The target is a cold shock protein; the sequence shown may be one domain of it.

Target sequence: MASGKVDFFNDTGGYGFISTDADDVDDDEDVFFHMEDVGGPDLEEGQEVEFDIESSPKGPRATNLVRNE

Starting binder sequence: SYSEAEQRRIAKRIREELKAIKNEKNLYKLAHANLVDIEDVEKIKQVIVIIIEESLRAGFSRAQIRRALVKVLNAFAKDPGVTELREFLKRVIN

Here is the predicted structure of the unmutated complex.
């Protein structure tokens, strides 16, 4: 389980990106999430979160996302 | 491939998302999100064209759109279709 901050959230599209210092994510690579893939509502940009990272041929994805607070 | 009606629905959705997108960094994120779940290379090509058309309509330059889409394809580097997609991109936005 990694931690990070929602860096971008597109409410219209239902997706976002998380910035993280996790070792398995490149420094300039954000972690994609789609609302269908995460279990938590009530996300906004700047929200601190914990999540699992899944590898994919199309880059890392966040799953099991939980708000920190 | 997507039908004409499906392409119009995709274009409408992307147009709505673009209303709040004013910079190249966020254009990249929009493009990534709209391509990441598509496995069929021909469908990916169709959505790339839609992204180009709608981004031009929204005021992005060809150079900005090219850089954003190249960055998406770099993130997709392990996808078996990526080489074909890179060649396609060169043809449609020069």
């Amino acid at each position: 389980m990694a931690s990070g901050k929602v860096d971008f959230f597109n409410d219209t599209g239902g997706y976002g990106f998380i910035s993280t210092d996790a070792d398995d994510v490149d420094d300039d690579e954000d972690v994609f999430f789609h609302m269908e893939d995460v279990g938590g509502p009530d996300l906004e940009e700047g929200q601190e979160v914990e999540f699992d990272i899944e590898s994919s041929p199309k880059g890392p994805r966040a799953t099991n996302l939980v708000r920190n607070e | 491939s997507y039908s004409e009606a499906e392409q119009r629905r995709i274009a409408k959705r992307i147009r709505e998302e673009l209303k709040a997108i004013k910079n190249e960094k966020n254009l990249y994120k929009l493009a990534h999100a709209n391509l990441v779940d598509i496995e069929d290379v021909e469908k990916i090509k169709q959505v790339i064209v839609i992204i180009i058309e709608e981004s031009l309509r929204a005021g992005f330059s060809r150079a900005q759109i090219r850089r954003a889409l190249v960055k998406v394809l770099n993130a997709f580097a392990k996808d078996p279709g990526v080489t074909e997609l890179r060649e396609f991109l060169k043809r449609v936005i020069n």

Everything said here about structure or binding was calculated by a model; none of it was measured in a laboratory.

### Trial 1: Phe76→Val

What happens when the binder's Phe76, in helix 4, becomes valine? In the reference, meaning the best design so far and here the starting design, this aromatic ring packs against the target's Lys58.

The candidate is predicted to bind far worse, so the reference stays. Val76 still packs on Lys58, but other binder contacts disappear: Lys25 loses its salt bridge with the target's Asp7, His32 its packing on Phe32, and Asp79 its packing on Lys58. A likely reason is that valine is smaller and has no aromatic ring, so it covers the long lysine less well.

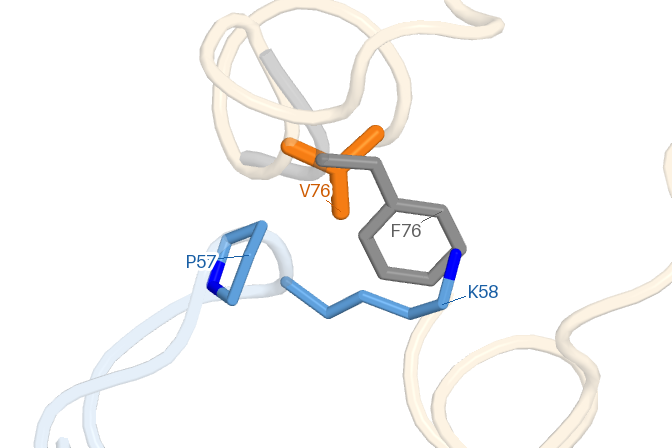
The binder's Phe76→Val swap, with the old side chain in gray, the new one in orange and the target's Pro57 and Lys58 in blue. Here and below, any dashes link polar atoms that lie close in one sampled model; the discussion ignores those that don't recur across predictions.

### Trial 2: Phe76→Asp

Would an acid do better at position 76, given that its neighbor on the target, Lys58, is positively charged? The swap trades the phenylalanine ring packed on Lys58 for a short, negative side chain.

By the score, the candidate is inferior to the reference, by a plain margin. Asp76 packs on Lys58, though no salt bridge is seen between them. Binder Glu17 gains packing on the target's Asn10, while Lys78 no longer packs on Pro57, nor Asp79 on Lys58. Opposite charge probably helps here, but apparently not enough to replace the ring.

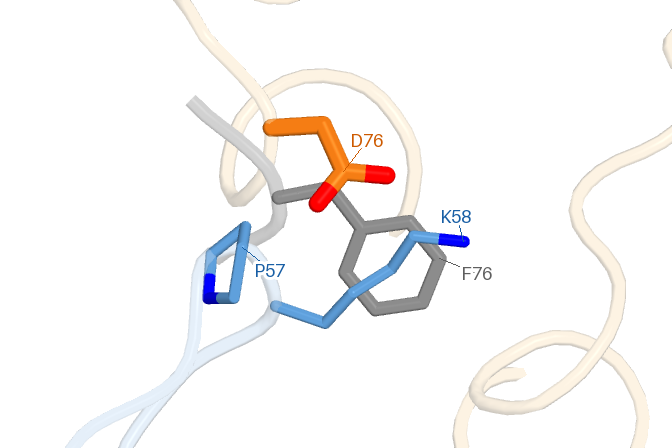
The binder's Phe76→Asp swap beside the target's Pro57 and Lys58.

### Trial 3: Phe76→Ile

Can a larger greasy side chain without a ring stand in for Phe76? Isoleucine is bulkier than valine and just as uncharged, and it would have to replace the phenylalanine's packing on the target's Lys58.

Predicted binding is far weaker, and the reference is unchanged. The model doesn't settle on a placement that can be trusted, so there are no new contacts to interpret. The result does fit the idea that greasiness alone is not what matters here, and that the flat aromatic ring is.

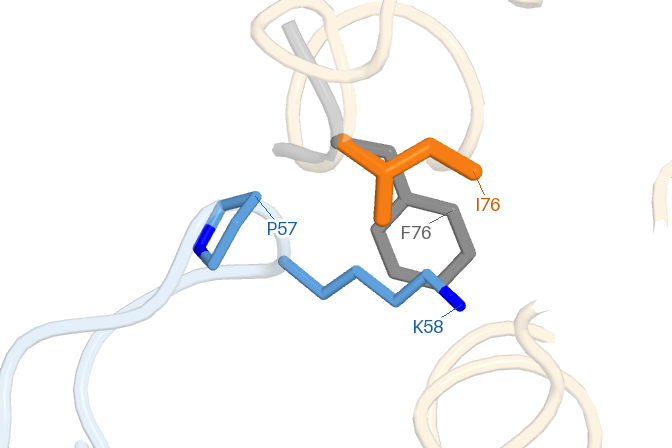
The binder's Phe76→Ile swap beside the target's Pro57 and Lys58.

### Trial 4: Glu17→Asp/Ala77→Leu

Does the acid at position 17 need its full length? Glu17, in helix 1 of the binder, packs on the target's Thr12, Gly13 and Tyr15 and hydrogen-bonds to Tyr15. Its swap to aspartate comes with a second one, Ala77→Leu, in a loop where the alanine only grazes Pro57.

The candidate is predicted to bind much more weakly than the reference. Asp17 keeps only a faint touch on Asn10, and Leu77 grazes Pro57 just as alanine did. New hydrogen bonds, from Asp37 to the target's His34 and between the backbones of Ala75 and Gly59, do not rescue it. Aspartate carries the same charge on a shorter side chain, which may explain the lost contacts, but the two swaps were not separated.

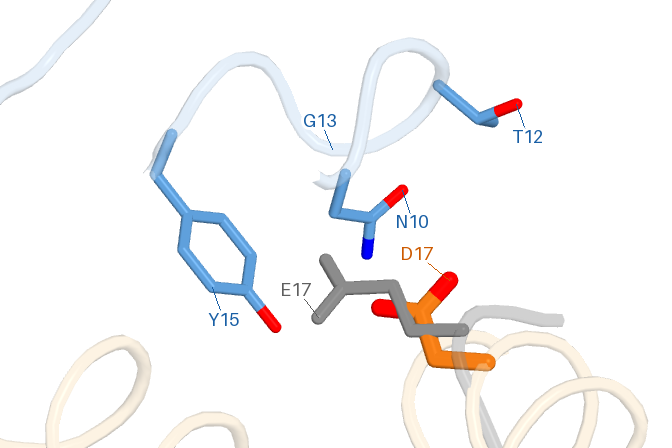
The binder's Glu17→Asp swap beside the target's Asn10, Thr12, Gly13 and Tyr15.

### Trial 5: Asp37→Val

What if the charge at position 37 is removed? Asp37 sits in a binder loop and forms a salt bridge with the target's Arg61. Valine is similar in size but greasy.

The candidate comes out far inferior by the score. Val37 packs on the target's Phe32 instead, while Glu17 loses its packing on Tyr15 and His32 its packing on Phe32. The probable cause is simple: valine cannot pair with the positive arginine, and the new greasy contact does not make up for that.

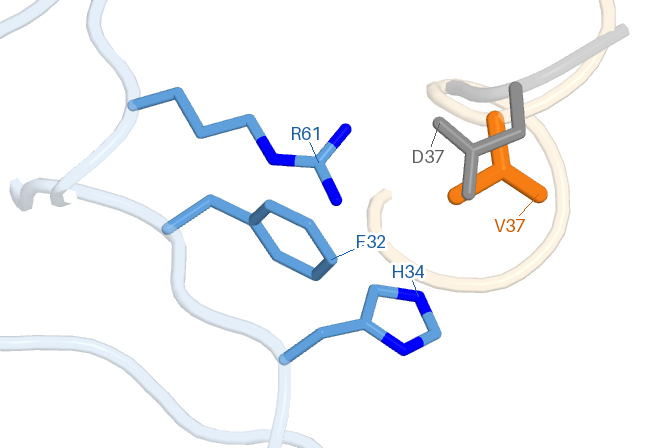
The binder's Asp37→Val swap beside the target's Phe32, His34 and Arg61.

### Trial 6: Glu17→Lys

Could position 17 carry a positive charge instead of a negative one? Lysine is long and flexible like glutamate, but it would have to take over the packing on the target's Thr12, Gly13 and Tyr15 and the hydrogen bond to Tyr15.

It is predicted to bind far worse than the reference. No reliable placement emerges, so the contacts cannot say why. Reversing the charge is the obvious suspect, since length is roughly preserved.

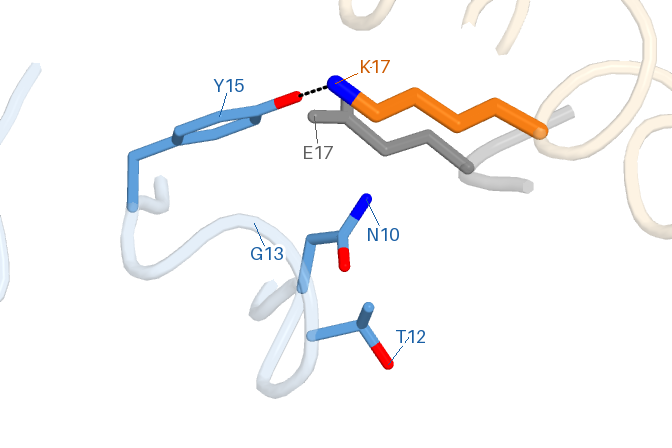
The binder's Glu17→Lys swap beside the target's Asn10, Thr12, Gly13 and Tyr15.

### Trial 7: Glu17→Val/Lys29→Ala

How much do two charged residues matter when both become small and greasy? Glu17 packs on the target's Thr12, Gly13 and Tyr15 and hydrogen-bonds to Tyr15. Lys29, in helix 2, forms salt bridges with Asp7 and Asp30 and packs on Phe8 and Phe17.

Predicted binding is far weaker. Val17 only skims Asn10, Thr12, Gly13 and Tyr15. Ala29 packs on Phe8, Tyr15 and Phe17, but has nothing to offer the two acids. Binder Tyr28 gains packing on Phe17, and Ile21 loses its packing on Phe8. The loss of polar and charged contacts likely contributes, though the pair cannot show which swap costs more.

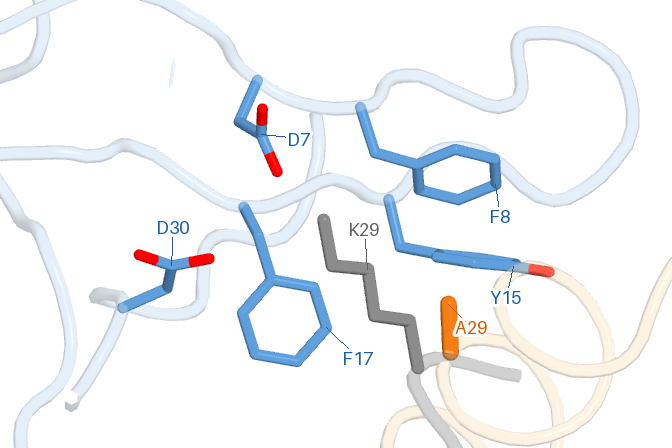
The binder's Lys29→Ala swap beside the target's Asp7, Phe8, Tyr15, Phe17 and Asp30.

### Trial 8: Phe76→Glu

Does a longer acid suit position 76? Glutamate reaches further than aspartate toward the target's Lys58, on which Phe76 packs in the reference.

The candidate is predicted to bind worse than the reference, though this is not one of the large drops. Glu76 packs on Lys58, again without a salt bridge. Elsewhere in the binder, Glu17 gains packing on Asn10 and the His32 side chain a hydrogen bond to the backbone of Lys58, while Lys25 loses its salt bridge with Asp7. As with aspartate, a favorable charge seems only a partial substitute for the ring.

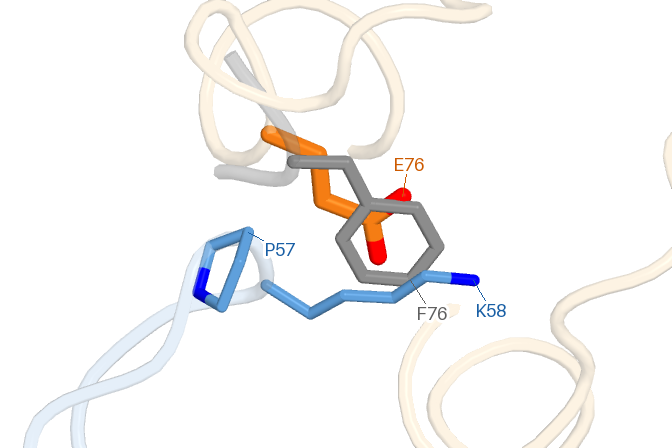
The binder's Phe76→Glu swap beside the target's Pro57 and Lys58.

### Trial 9: Lys29→Val/Leu35→Met

Can position 29 live on greasy contact alone? Lys29 bridges the target's Asp7 and Asp30 and packs on Phe8 and Phe17. It becomes valine, while Leu35, also in helix 2 and only brushing Lys58, becomes methionine.

By the score, this candidate is far inferior. Val29 packs on Phe8, Tyr15 and Phe17, and Met35 brushes Lys58 as leucine did. Tyr28 gains packing on Phe17; Glu17 loses its packing on Thr12. Valine can meet the aromatic residues but cannot satisfy the two acids, which is the likeliest problem, although the swaps came together.

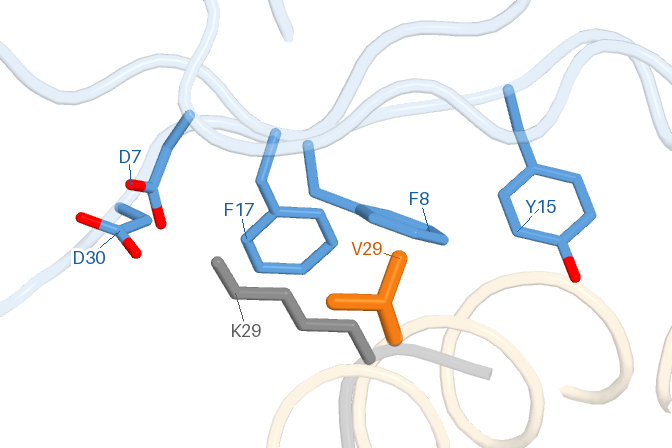
The binder's Lys29→Val swap beside the target's Asp7, Phe8, Tyr15, Phe17 and Asp30.

### Trial 10: Ile38→Leu/Lys78→Phe

What do side chains matter where the backbone makes the hydrogen bonds? Ile38 and Lys78 both lie in binder loops. The backbone of Ile38 hydrogen-bonds to the target's Lys58; that of Lys78 pairs with the backbone of Pro57, on which Lys78 also packs.

The candidate is predicted to bind about as well as the reference, which therefore stays. Leu38 and Phe78 repeat the contacts of the residues they replace. Since backbone hydrogen bonds do not depend directly on side-chain identity, a near-neutral result is reasonable.

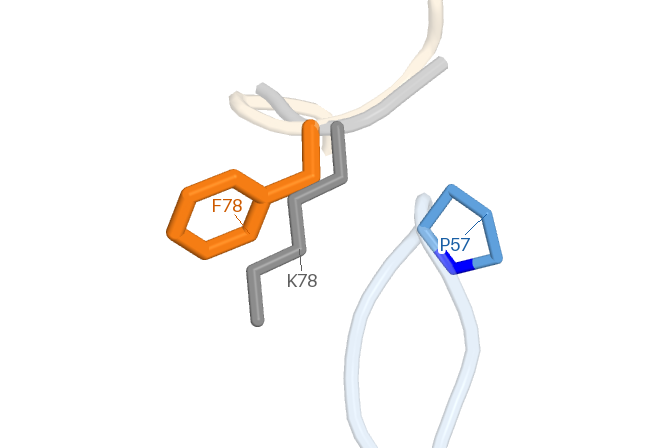
The binder's Lys78→Phe swap beside the target's Pro57.

### Trial 11: Lys25→Asn/Ala33→Val

Can helix 2 give up a charge at one position and take on bulk at another? Lys25 forms a salt bridge with the target's Asp7. Ala33 packs on Tyr15 and Phe32.

Predicted binding is much weaker than for the reference. Asn25 makes no lasting contact with the target. Val33 packs on Tyr15, Phe32 and also Phe17, yet Glu17 loses its packing on Thr12 and Gly13 and its hydrogen bond to Tyr15. Neutral asparagine cannot replace the salt bridge, and that may be part of the cost; the added bulk at 33 may be another part.

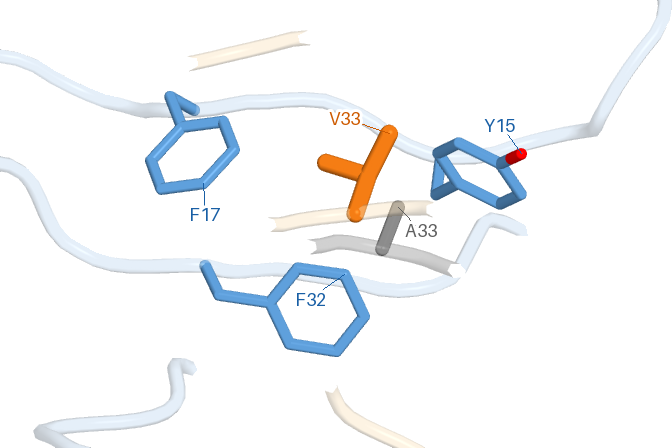
The binder's Ala33→Val swap beside the target's Tyr15, Phe17 and Phe32.

### Trial 12: Glu17→Phe

Would an aromatic ring at position 17 pair well with the target's Tyr15? It would replace glutamate's hydrogen bond to that tyrosine and its packing on Thr12, Gly13 and Tyr15.

The candidate is predicted to bind far more weakly. The model offers no dependable placement, so the cause stays open. Phenylalanine has no polar group on its side chain to replace the lost hydrogen bond, which is a plausible part of it.

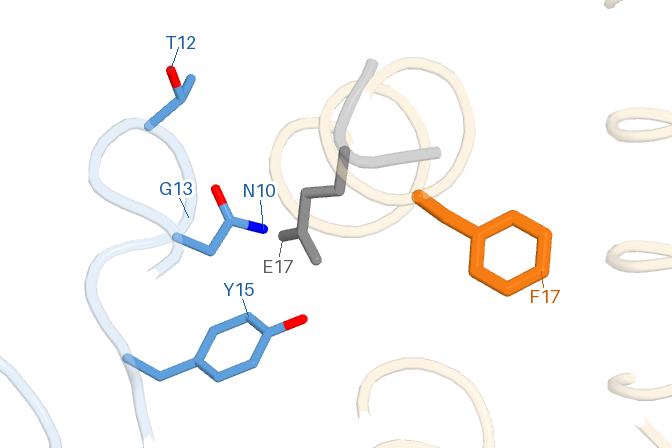
The binder's Glu17→Phe swap beside the target's Asn10, Thr12, Gly13 and Tyr15.

### Trial 13: Lys29→Tyr

What if position 29 trades its charge for an aromatic ring with a hydroxyl? Lys29 forms salt bridges with the target's Asp7 and Asp30 and packs on Phe8 and Phe17.

The candidate is predicted to bind better, and it becomes the reference. Tyr29 hydrogen-bonds to Asp7 and Asp30 and packs on Phe8, Phe17 and Asp30. Glu17 gains packing on Asn10, and the His32 side chain a hydrogen bond to the backbone of Lys58, while losing its packing on Phe32. Tyrosine probably suits this spot because its ring matches the aromatic residues and its hydroxyl still serves the acids.

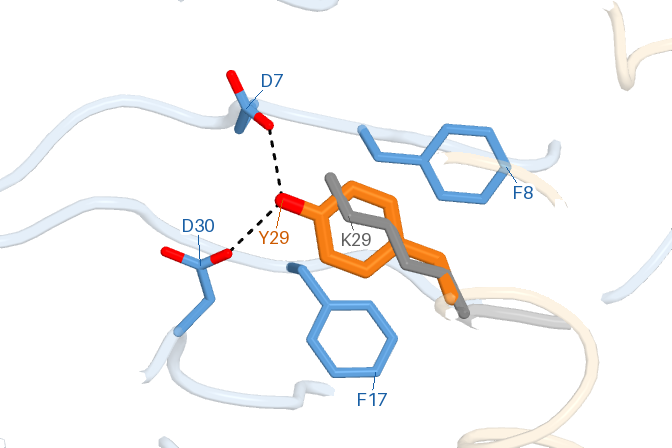
The binder's Lys29→Tyr swap beside the target's Asp7, Phe8, Phe17 and Asp30.

### Trial 14: Tyr29→Val/Leu35→Phe

Is Tyr29 still needed if a ring is added nearby? In the new reference it hydrogen-bonds to the target's Asp7 and Asp30 and packs on Phe8, Phe17 and Asp30. It becomes valine, while Leu35, which barely reaches Lys58, becomes phenylalanine.

By the score, the candidate is far inferior, and the reference holds. Neither new residue has a placement worth reading. Valine lacks both the ring and the hydroxyl, a likely handicap, but the swap at 35 may also play a part.

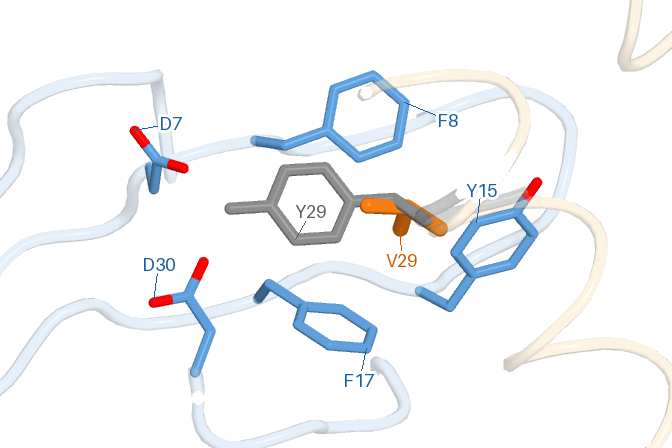
The binder's Tyr29→Val swap beside the target's Asp7, Phe8, Tyr15, Phe17 and Asp30.

### Trial 15: Tyr29→Val/Asp37→His

And if the loss of Tyr29 is paired with a change at position 37? Tyr29 has the contacts just described, and Asp37 holds its salt bridge with the target's Arg61. They become valine and histidine.

Predicted binding is far weaker than the reference's. Again the modelled placement is too uncertain to show contacts. Histidine lacks aspartate's negative charge, so both swaps probably remove something useful, in shares that cannot be told apart.

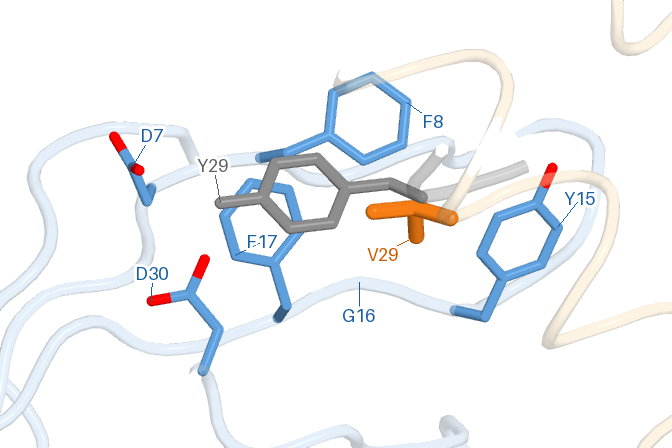
The binder's Tyr29→Val swap beside the target's Asp7, Phe8, Tyr15, Gly16, Phe17 and Asp30.

### Trial 16: Asn26→Gln/His32→Tyr

What do a longer amide and a larger ring bring to helix 2? Asn26 packs on the target's Phe8. His32 packs on Phe17, and its side chain hydrogen-bonds to the backbone of Lys58.

The candidate is predicted to bind more tightly than the reference and replaces it. Gln26 packs on Phe8 as before. Tyr32 packs on both Phe17 and Phe32 and keeps the hydrogen bond to the Lys58 backbone. Val36 gains packing on Lys58 and a backbone hydrogen bond to it, and Lys78 a backbone pairing with Pro57; Asp79 loses its salt bridge with Lys58. Tyrosine's larger aromatic surface may explain much of this, but the swaps were made together, so the credit stays shared.

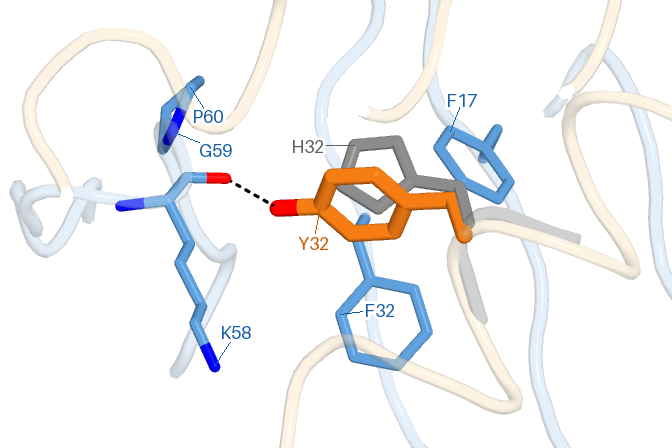
The binder's His32→Tyr swap beside the target's Phe17, Phe32, Lys58, Gly59 and Pro60.

### What this target wants from a binder

The best design overall is the last candidate, which carries Lys29→Tyr, Asn26→Gln and His32→Tyr and is predicted to bind better than the starting design.

Final binder sequence: SYSEAEQRRIAKRIREELKAIKNEKQLYYLAYANLVDIEDVEKIKQVIVIIIEESLRAGFSRAQIRRALVKVLNAFAKDPGVTELREFLKRVIN

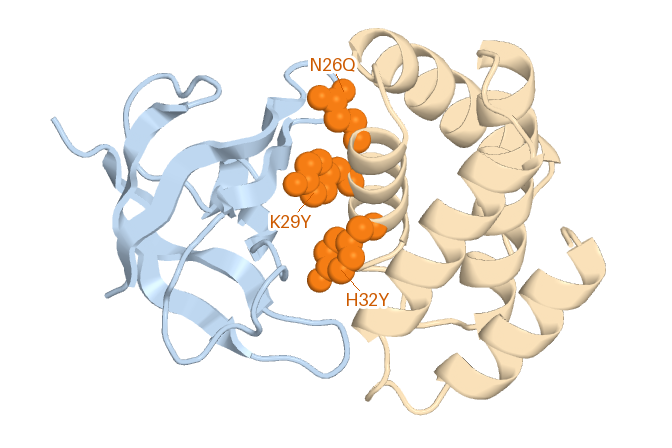
The whole final complex, with the target in pale blue, the binder in pale orange and the side chains that differ from the start as orange spheres.

The predictions favor a binder that meets the target's aromatic patch with rings that also carry a polar group. Position 29 shows this best: tyrosine, facing Phe8, Phe17, Asp7 and Asp30, is predicted to beat lysine, while alanine and valine, always tested alongside other swaps, accompany large losses. Tyrosine at 32 fits the same pattern, with the doubt that it arrived together with Gln26.

Position 17 favors glutamate beside Thr12, Gly13 and Tyr15. Lysine and phenylalanine each fare far worse alone, as do aspartate and valine in pairs. Position 37 favors an acid for Arg61: valine alone is far worse, and histidine fails in company. Position 76 favors phenylalanine against Lys58; acids there cost less than valine or isoleucine, but still cost. Lysine at 25, facing Asp7, and alanine at 33 look worth keeping, though they were changed only together.

Positions 38 and 78 appear tolerant, at least to the one pair of swaps tried, perhaps because their backbones make the hydrogen bonds. What to avoid, on these predictions, is trading a charged or polar partner of the target for a purely greasy side chain, even when the new residue still finds something to pack against.